# Minibinder variants against an Undibacterium SMI1/KNR4 family protein

Target, an SMI1/KNR4 family protein from Undibacterium: MQNAGLEMLALPDAANRLHAITHPLPLALTAYYLCAGNSPVNTAYNELLQPEDLYAEQEHLIFMHENQGVVDWGIRLQDLMQDDPIVWQRNNDDGAWYAEDHHLSSFLMACWYWAEFGEDRPEEFFRLR

Starting binder: LDEIFEKILNFILDLLIEKMKFEVDRDPDLSEEEKKEKYKEVEEYVRTDVRKEGEENYEKYRQ

Folding the sequences together gives this model.
Amino acid sequence: MQNAGLEMLALPDAANRLHAITHPLPLALTAYYLCAGNSPVNTAYNELLQPEDLYAEQEHLIFMHENQGVVDWGIRLQDLMQDDPIVWQRNNDDGAWYAEDHHLSSFLMACWYWAEFGEDRPEEFFRLR
Amino acid sequence: LDEIFEKILNFILDLLIEKMKFEVDRDPDLSEEEKKEKYKEVEEYVRTDVRKEGEENYEKYRQ
């Protein structure tokens, strides 16, 4: 009966660290940090930024870097008051932003699934939610 | 309570269960009967202890 990975899932001292943030933060990202912010999947392929490392750039709050630096993901600053905003990606070669086809909650779940199981995730796994 | 938090928590719990069952499935030292027992242990552990921890973290954050 091993639970060694469990204590590593939640962000250490999450409540205090999240309360220290001085800008709005969508509930979906807050919930993810509270439940899974310390999971190794967050840095296994792409890099989910620590709460203190979130930063604004080009009117987006950047929260994740693609593993080879080709794409960054962000949330438009105008959308930070939403609980579950649409995610945007920036192509770092040309600076263009494109909306993802996921809200933040679904995006984070997709990233976890890909990090654990690779590109063969079944779409129906997400519909079980 | 909060639909978004519940959505995230439930998804994390389901993924954790899937990962832990996958590890059980791949363990060459376990018999089929031992795997069945491990599946039950995983489900119980995740849906009770892990869920409780997530809910406690949320309540602490909200206060």

Every structure and effect described here comes from prediction rather than measurement.

## 1. Ile12Phe/Leu15Asn

With Ile12Phe/Leu15Asn applied, predicted binding is enhanced. Phe12 keeps isoleucine's contacts with target Ala36 and Trp112 and adds Tyr32 and Cys35, plausibly filling this hydrophobic patch more fully. Asn15 stays against target Trp112 but loses Phe125. The pair becomes the template, the design that later mutations build on.

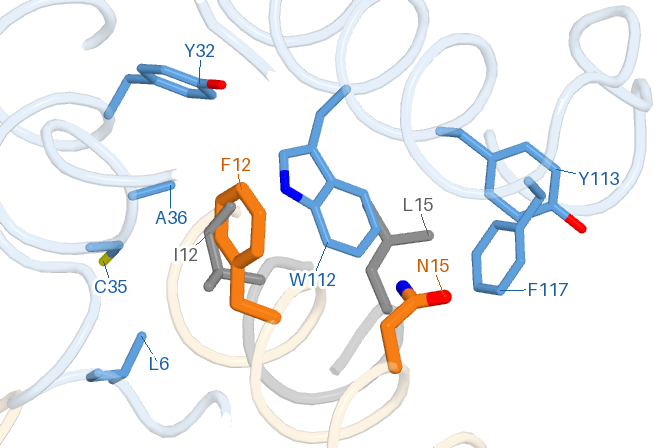
Ile12Phe/Leu15Asn near target Tyr32, Cys35 and Trp112, with old side chains gray, new ones orange and target residues blue. Each close-up shows one of several predicted models, with close polar atoms joined by dashes; the discussion ignores those that don't recur across predictions.

## 2. Phe12Leu

The modeled complex suggests that Phe12Leu loosens binding. Leucine still meets target Cys35, Ala36 and Trp112 but no longer reaches Tyr32, an aromatic contact that probably matters in this pose. Phe12 stays.

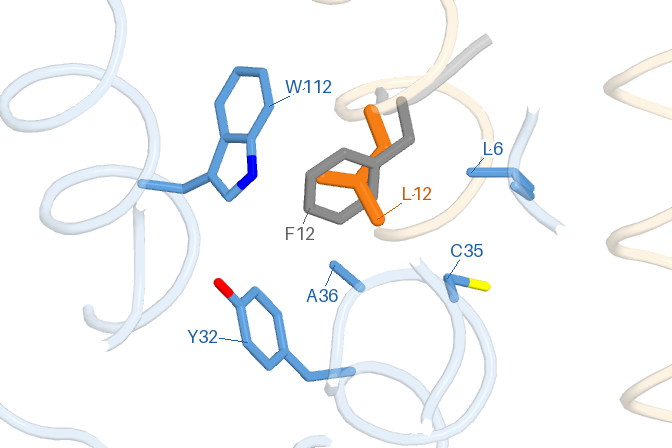
Phe12Leu with target Tyr32, Cys35 and Trp112.

## 3. Ile4Phe

Relative to the template, Ile4Phe makes a far poorer predicted binder. The ring adds target Asp83 and Leu128 to Leu27, Ala28 and Asp84, but the pose shifts and binder Lys7 loses its hydrogen bond to target Ser105. The extra bulk seems to displace the helix.

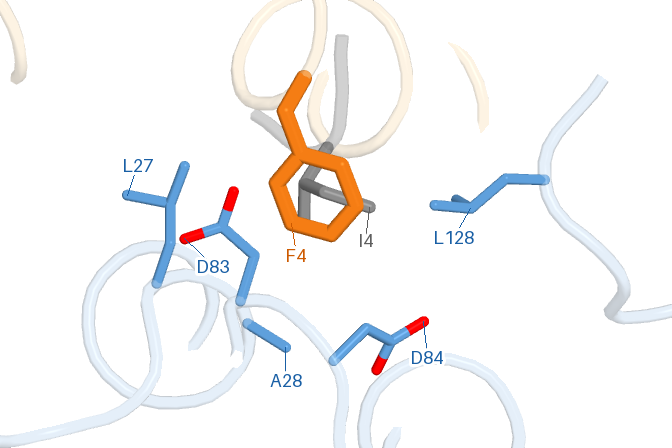
Ile4Phe with target Leu27, Ala28 and Asp84.

## 4. Lys7Asn/Leu13Met

In silico, the affinity of Lys7Asn/Leu13Met declines. Asn7 gives up the hydrogen bond to target Ser105 and the contact with Met109, touching Arg129 instead. Leu13 only grazed target Leu6, and Met13 has no stable partner. Neither mutation can be blamed alone.

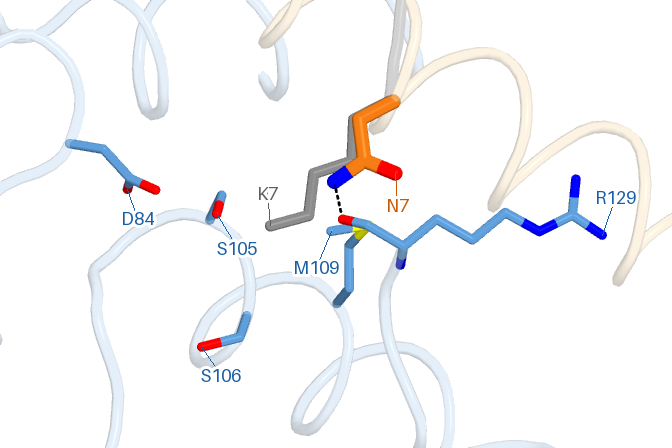
Lys7Asn with target Ser105, Met109 and Arg129.

## 5. Ile8Val

Ile8Val leaves predicted affinity about level. The shorter valine holds target Ala31 and Cys35 while releasing Ala28 and Ser105, so those outer contacts appear dispensable. The template keeps Ile8.

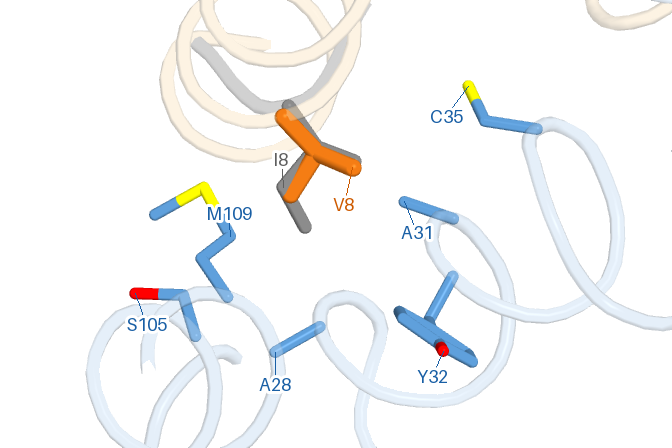
Ile8Val with target Ala28, Ala31, Cys35 and Ser105.

## 6. Phe5Leu

With Phe5Leu, the binder is expected to bind much more weakly. Phe5 covers target Ala31, Leu34 and Cys35, whereas leucine only brushes Ala31. Hydrophobicity alone is apparently not enough without the ring's reach.

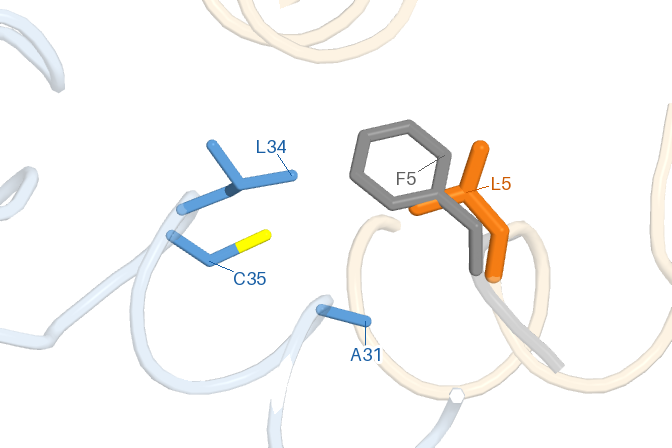
Phe5Leu with target Ala31, Leu34 and Cys35.

## 7. Phe11Trp

With Phe11Trp applied, predicted binding is greatly reduced. The indole keeps target Met109 and Trp112 but trades Phe125 for Tyr32, which binder Phe12 no longer touches. The larger ring may disturb its neighbors' fit.

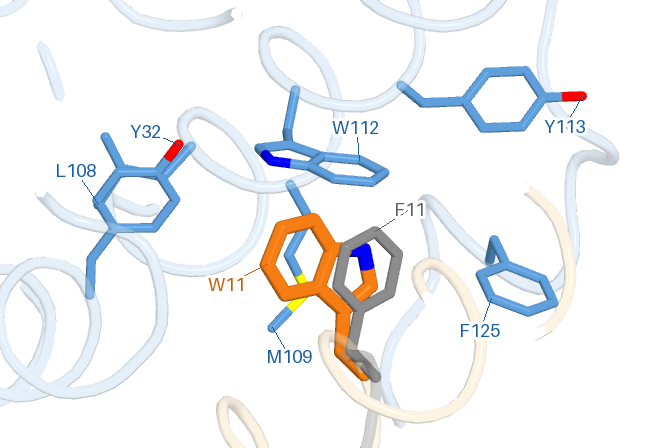
Phe11Trp with target Tyr32, Met109, Trp112 and Phe125.

## 8. Lys7Phe/Phe12Trp

Modeling suggests that Lys7Phe/Phe12Trp loosens binding sharply. Phe7 cannot form lysine's hydrogen bond to target Ser105, and Trp12 exchanges target Tyr32 and Trp112 for Leu9 and Met109. The pose shifts, perhaps to accommodate the combined bulk, though each mutation's share is unknown.

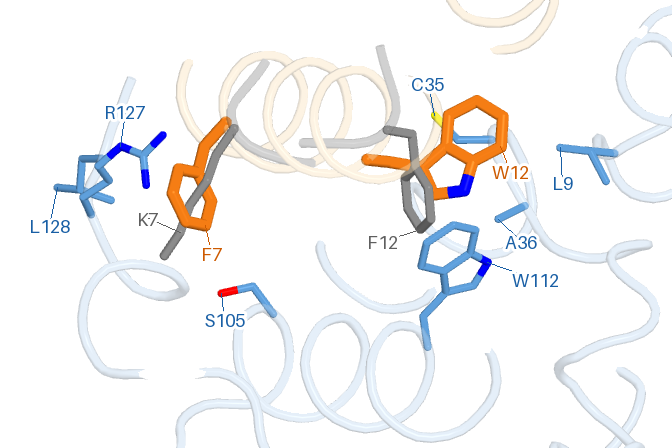
Lys7Phe/Phe12Trp with target Leu9, Cys35, Ser105 and Trp112.

## 9. Tyr58Gln

Tyr58Gln, in the second helix, yields a poorer predicted binder than the template. Tyrosine rests on target Leu27, while glutamine hydrogen-bonds to the backbone of target Leu25 and Met81. The binder adopts a different pose, so this is more than a local exchange of contacts.

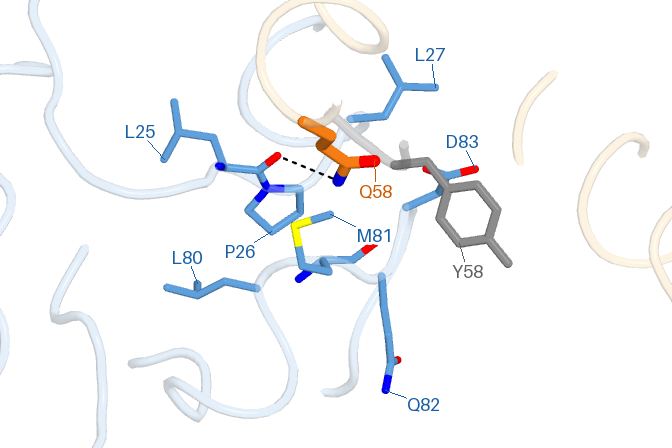
Tyr58Gln with target Leu25, Leu27 and Met81, the old binder overlaid on the new pose.

## 10. Asn15Leu

The computed affinity of the Asn15Leu variant falls. Restoring leucine adds target Phe117 alongside Trp112, but binder Glu53 loses its hydrogen bond to the backbone of target Glu7. The local contacts do not explain the drop, yet the reversion supports Asn15 in its own right beside Phe12.

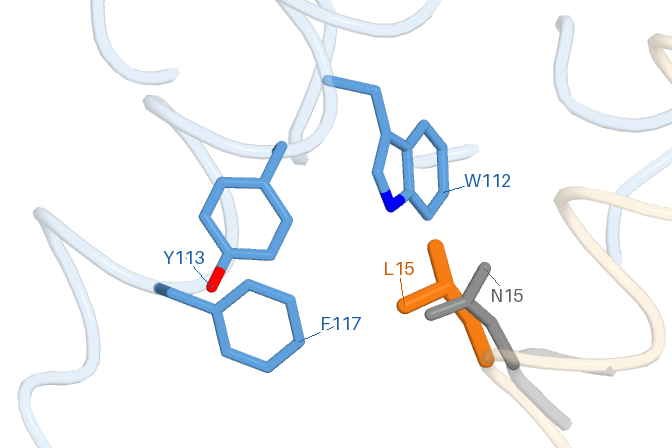
Asn15Leu with target Trp112, Tyr113 and Phe117.

## 11. Leu9Glu/Gly54Trp

Leu9Glu/Gly54Trp sends predicted affinity down. Glu9 all but loses leucine's contact with target Cys35, which Trp54 now touches, and binder Val50 comes off target Leu6. Either a charge beside this nonpolar patch or bulk replacing glycine could be responsible.

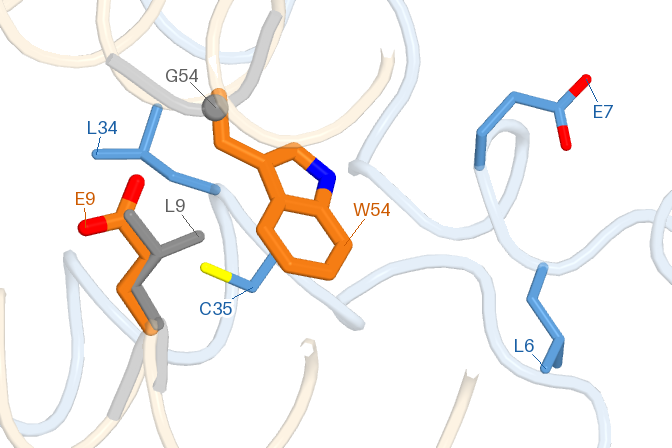
Leu9Glu/Gly54Trp with target Leu6, Leu34 and Cys35.

## 12. Phe11Tyr

With Phe11Tyr, the binder is expected to bind far worse. Tyrosine retains target Met109 and Phe125 but loses Trp112. Together with the tryptophan variant, this suggests a site with little room beyond a phenyl ring, even for a hydroxyl.

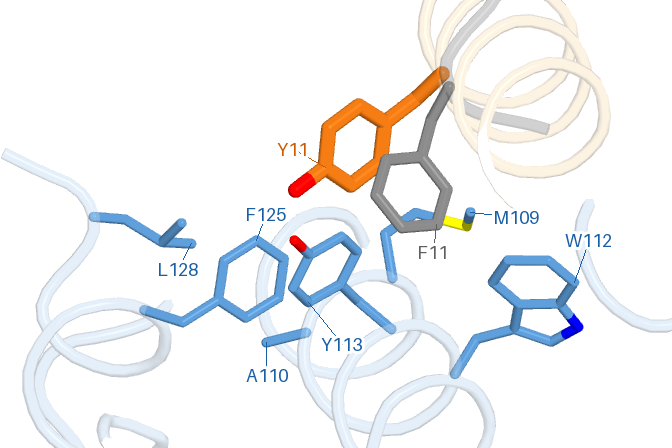
Phe11Tyr with target Met109, Trp112 and Phe125.

## 13. Phe11Asn

With Phe11Asn applied, predicted binding is reduced. Asparagine keeps target Met109 and hydrogen-bonds to the Phe126 backbone, but leaves Trp112 and Phe125. The loss is milder than with the larger rings, so underfilling may cost less than crowding here.

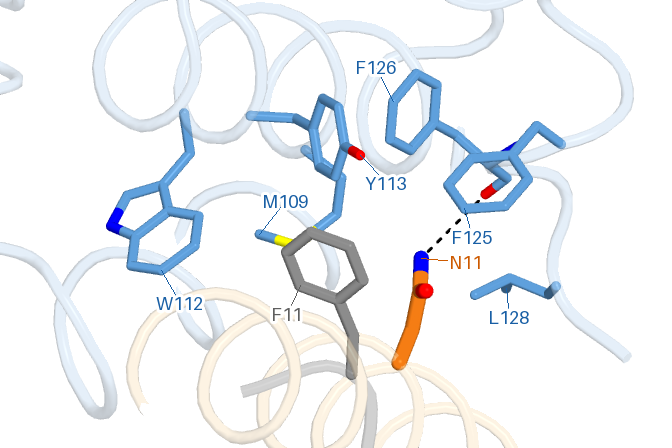
Phe11Asn with target Met109, Trp112, Phe125 and Phe126.

## 14. Lys7Glu

The modeled complex indicates that Lys7Glu weakens binding. Glutamate forms a salt bridge with target Arg129, which apparently does not replace lysine's hydrogen bond to Ser105 and its contact with Met109. The template is unchanged.

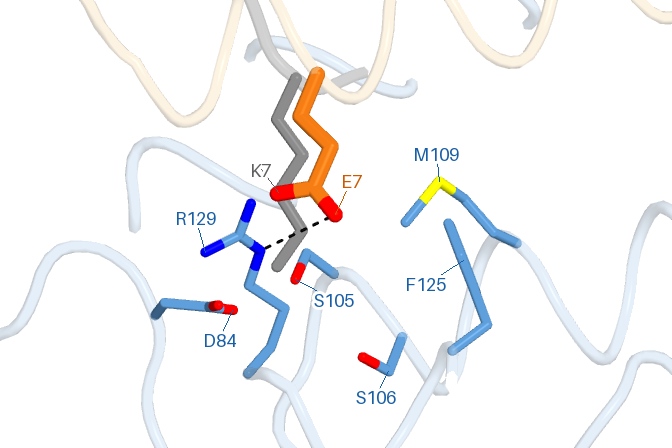
Lys7Glu with target Ser105, Met109 and Arg129.

## 15. Phe22Met

Relative to the template, Phe22Met makes a better predicted binder. Neither side chain contacts the target consistently, so any explanation is indirect. Binder Phe11 and Asn15 both gain target Tyr113, and binder Tyr45 reaches target Met1. Met22 joins the template.

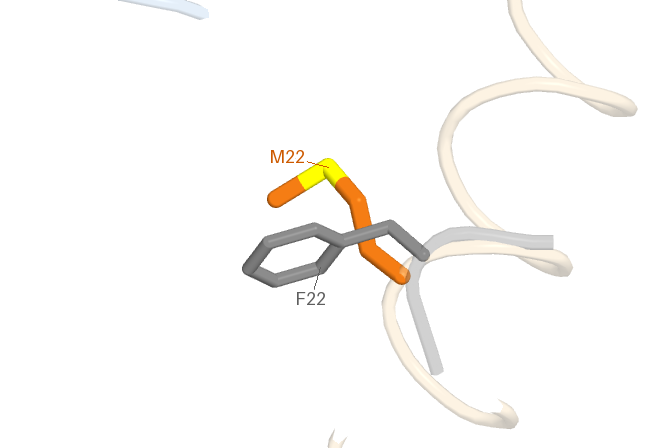
Phe22Met, with no target residue near enough to draw.

## 16. Lys19Ile

In silico, the affinity of Lys19Ile improves on the template. Lysine lay against target Phe117 and formed a salt bridge with Glu116; isoleucine drops the bridge and nestles among Trp112, Tyr113, Phe117 and Phe126. A branched hydrocarbon probably suits this aromatic cluster better than a charge.

The pose also shifts, bringing binder Phe5 and Ile8 onto target Leu27. Ile19 is carried forward, and with it this new arrangement.

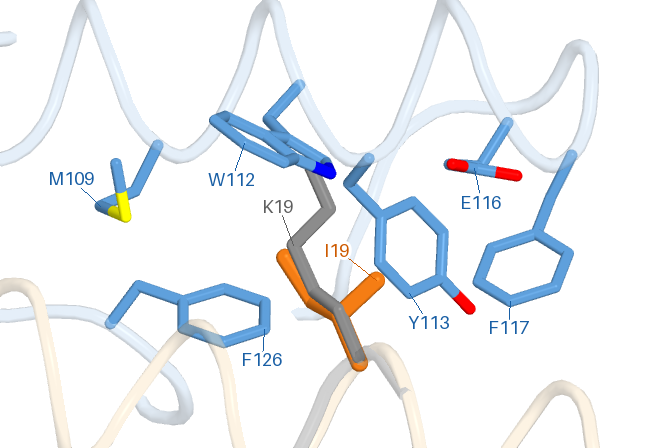
Lys19Ile with target Trp112, Tyr113, Glu116, Phe117 and Phe126, the old binder overlaid on the new pose.

## 17. Phe11His/Glu23Lys

Predicted affinity stays about flat with Phe11His/Glu23Lys. His11 keeps target Ser105, Ser106 and Leu128 but loses Met109, Phe126 and Arg127. Lys23 turns a like-charge encounter with target Glu116 into a salt bridge. A loss and a gain may cancel, but neither is isolated, and the pair is not adopted.

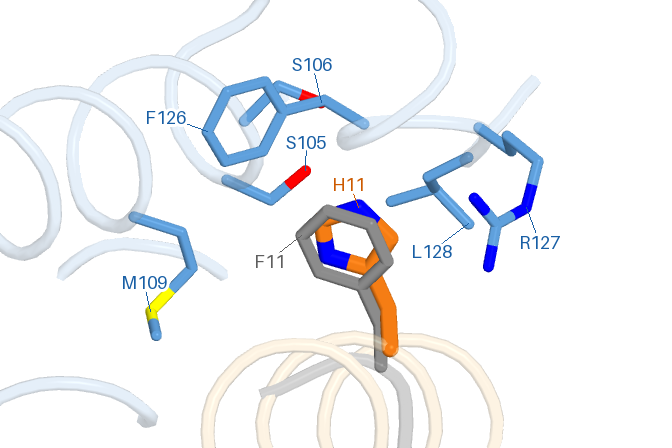
Phe11His with target Ser105, Met109, Phe126 and Leu128.

## 18. Phe12Leu

On the current template, Phe12Leu is expected to bind about equally well. Leucine releases target Cys35, Ser105 and Leu108 but holds Ala31, Met109 and Tyr32. Keeping Tyr32, which it missed in the earlier pose, may be why it is now tolerated. Phe12 stays.

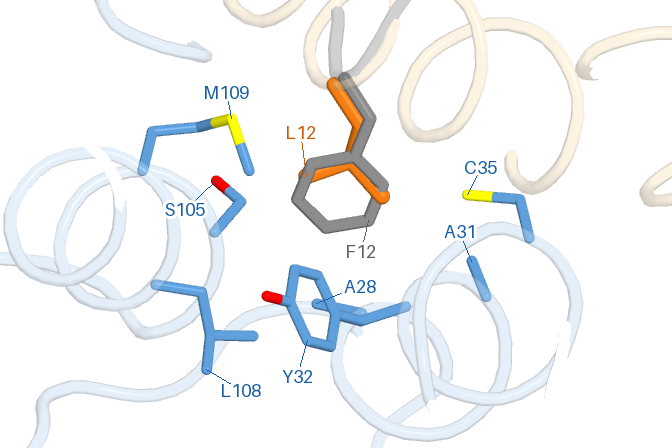
Phe12Leu with target Ala31, Tyr32, Cys35 and Met109.

## 19. Lys7Phe

With Lys7Phe applied, predicted binding is roughly maintained. Lys7 now touches only target Leu128, and phenylalanine finds no lasting partner. With the hydrogen bond to target Ser105 already gone in this pose, there is probably little to lose. Lys7 stays.

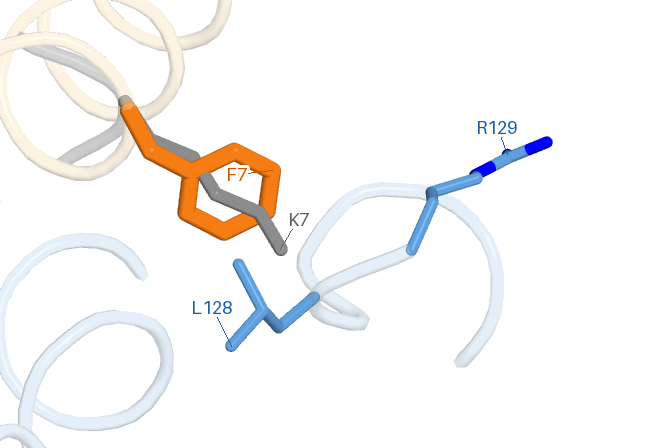
Lys7Phe with target Leu128 and Arg129.

## What the predictions favor

The best design carries Ile12Phe/Leu15Asn/Lys19Ile/Phe22Met. It has a confidently modeled interface and is predicted to bind far better than the starting binder.

Final sequence: LDEIFEKILNFFLDNLIEIMKMEVDRDPDLSEEEKKEKYKEVEEYVRTDVRKEGEENYEKYRQ

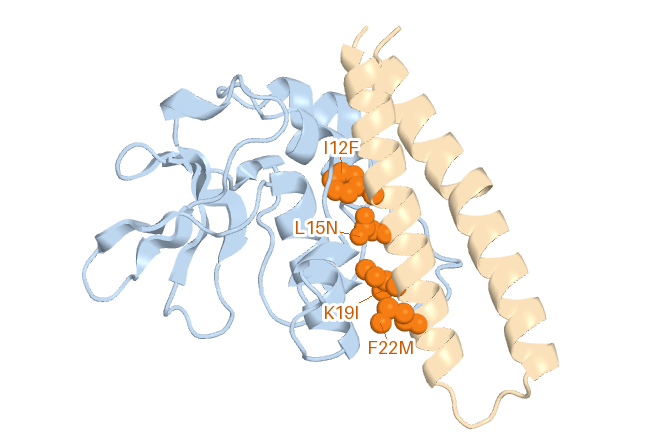
The final complex, with the target pale blue, the binder pale orange and the mutated side chains as orange spheres.

The predictions favor a largely hydrophobic face on the binder's first helix. At one end, binder Ile4, Phe5 and Ile8 cover target Leu27, Ala28 and Ala31. Position 5 prefers a ring to leucine, position 4 prefers isoleucine to a ring, and position 8 tolerates valine in the earlier pose.

In the middle, binder Phe11 lies between target Met109 and the Phe126 to Leu128 loop, while Phe12 meets target Tyr32, Cys35 and Leu108. Phenylalanine is the best-supported choice at both, although leucine serves at 12 in the final pose. Polar Asn15 is favored over leucine in the earlier pose.

At the far end, the target's Trp112, Tyr113, Phe117 and Phe126 favor aliphatic Ile19 over lysine, with binder Met22 now alongside. The second helix adds Asn57, Tyr58 and Tyr61 around target Leu34; of these, only Tyr58 is probed, and it fares better than glutamine.

The models disfavor enlarging positions 4 and 11, shrinking position 5, and replacing Lys7 while it hydrogen-bonds to target Ser105. A new salt bridge or hydrogen bond does not by itself signal improvement, and preferences deserve retesting whenever the pose moves.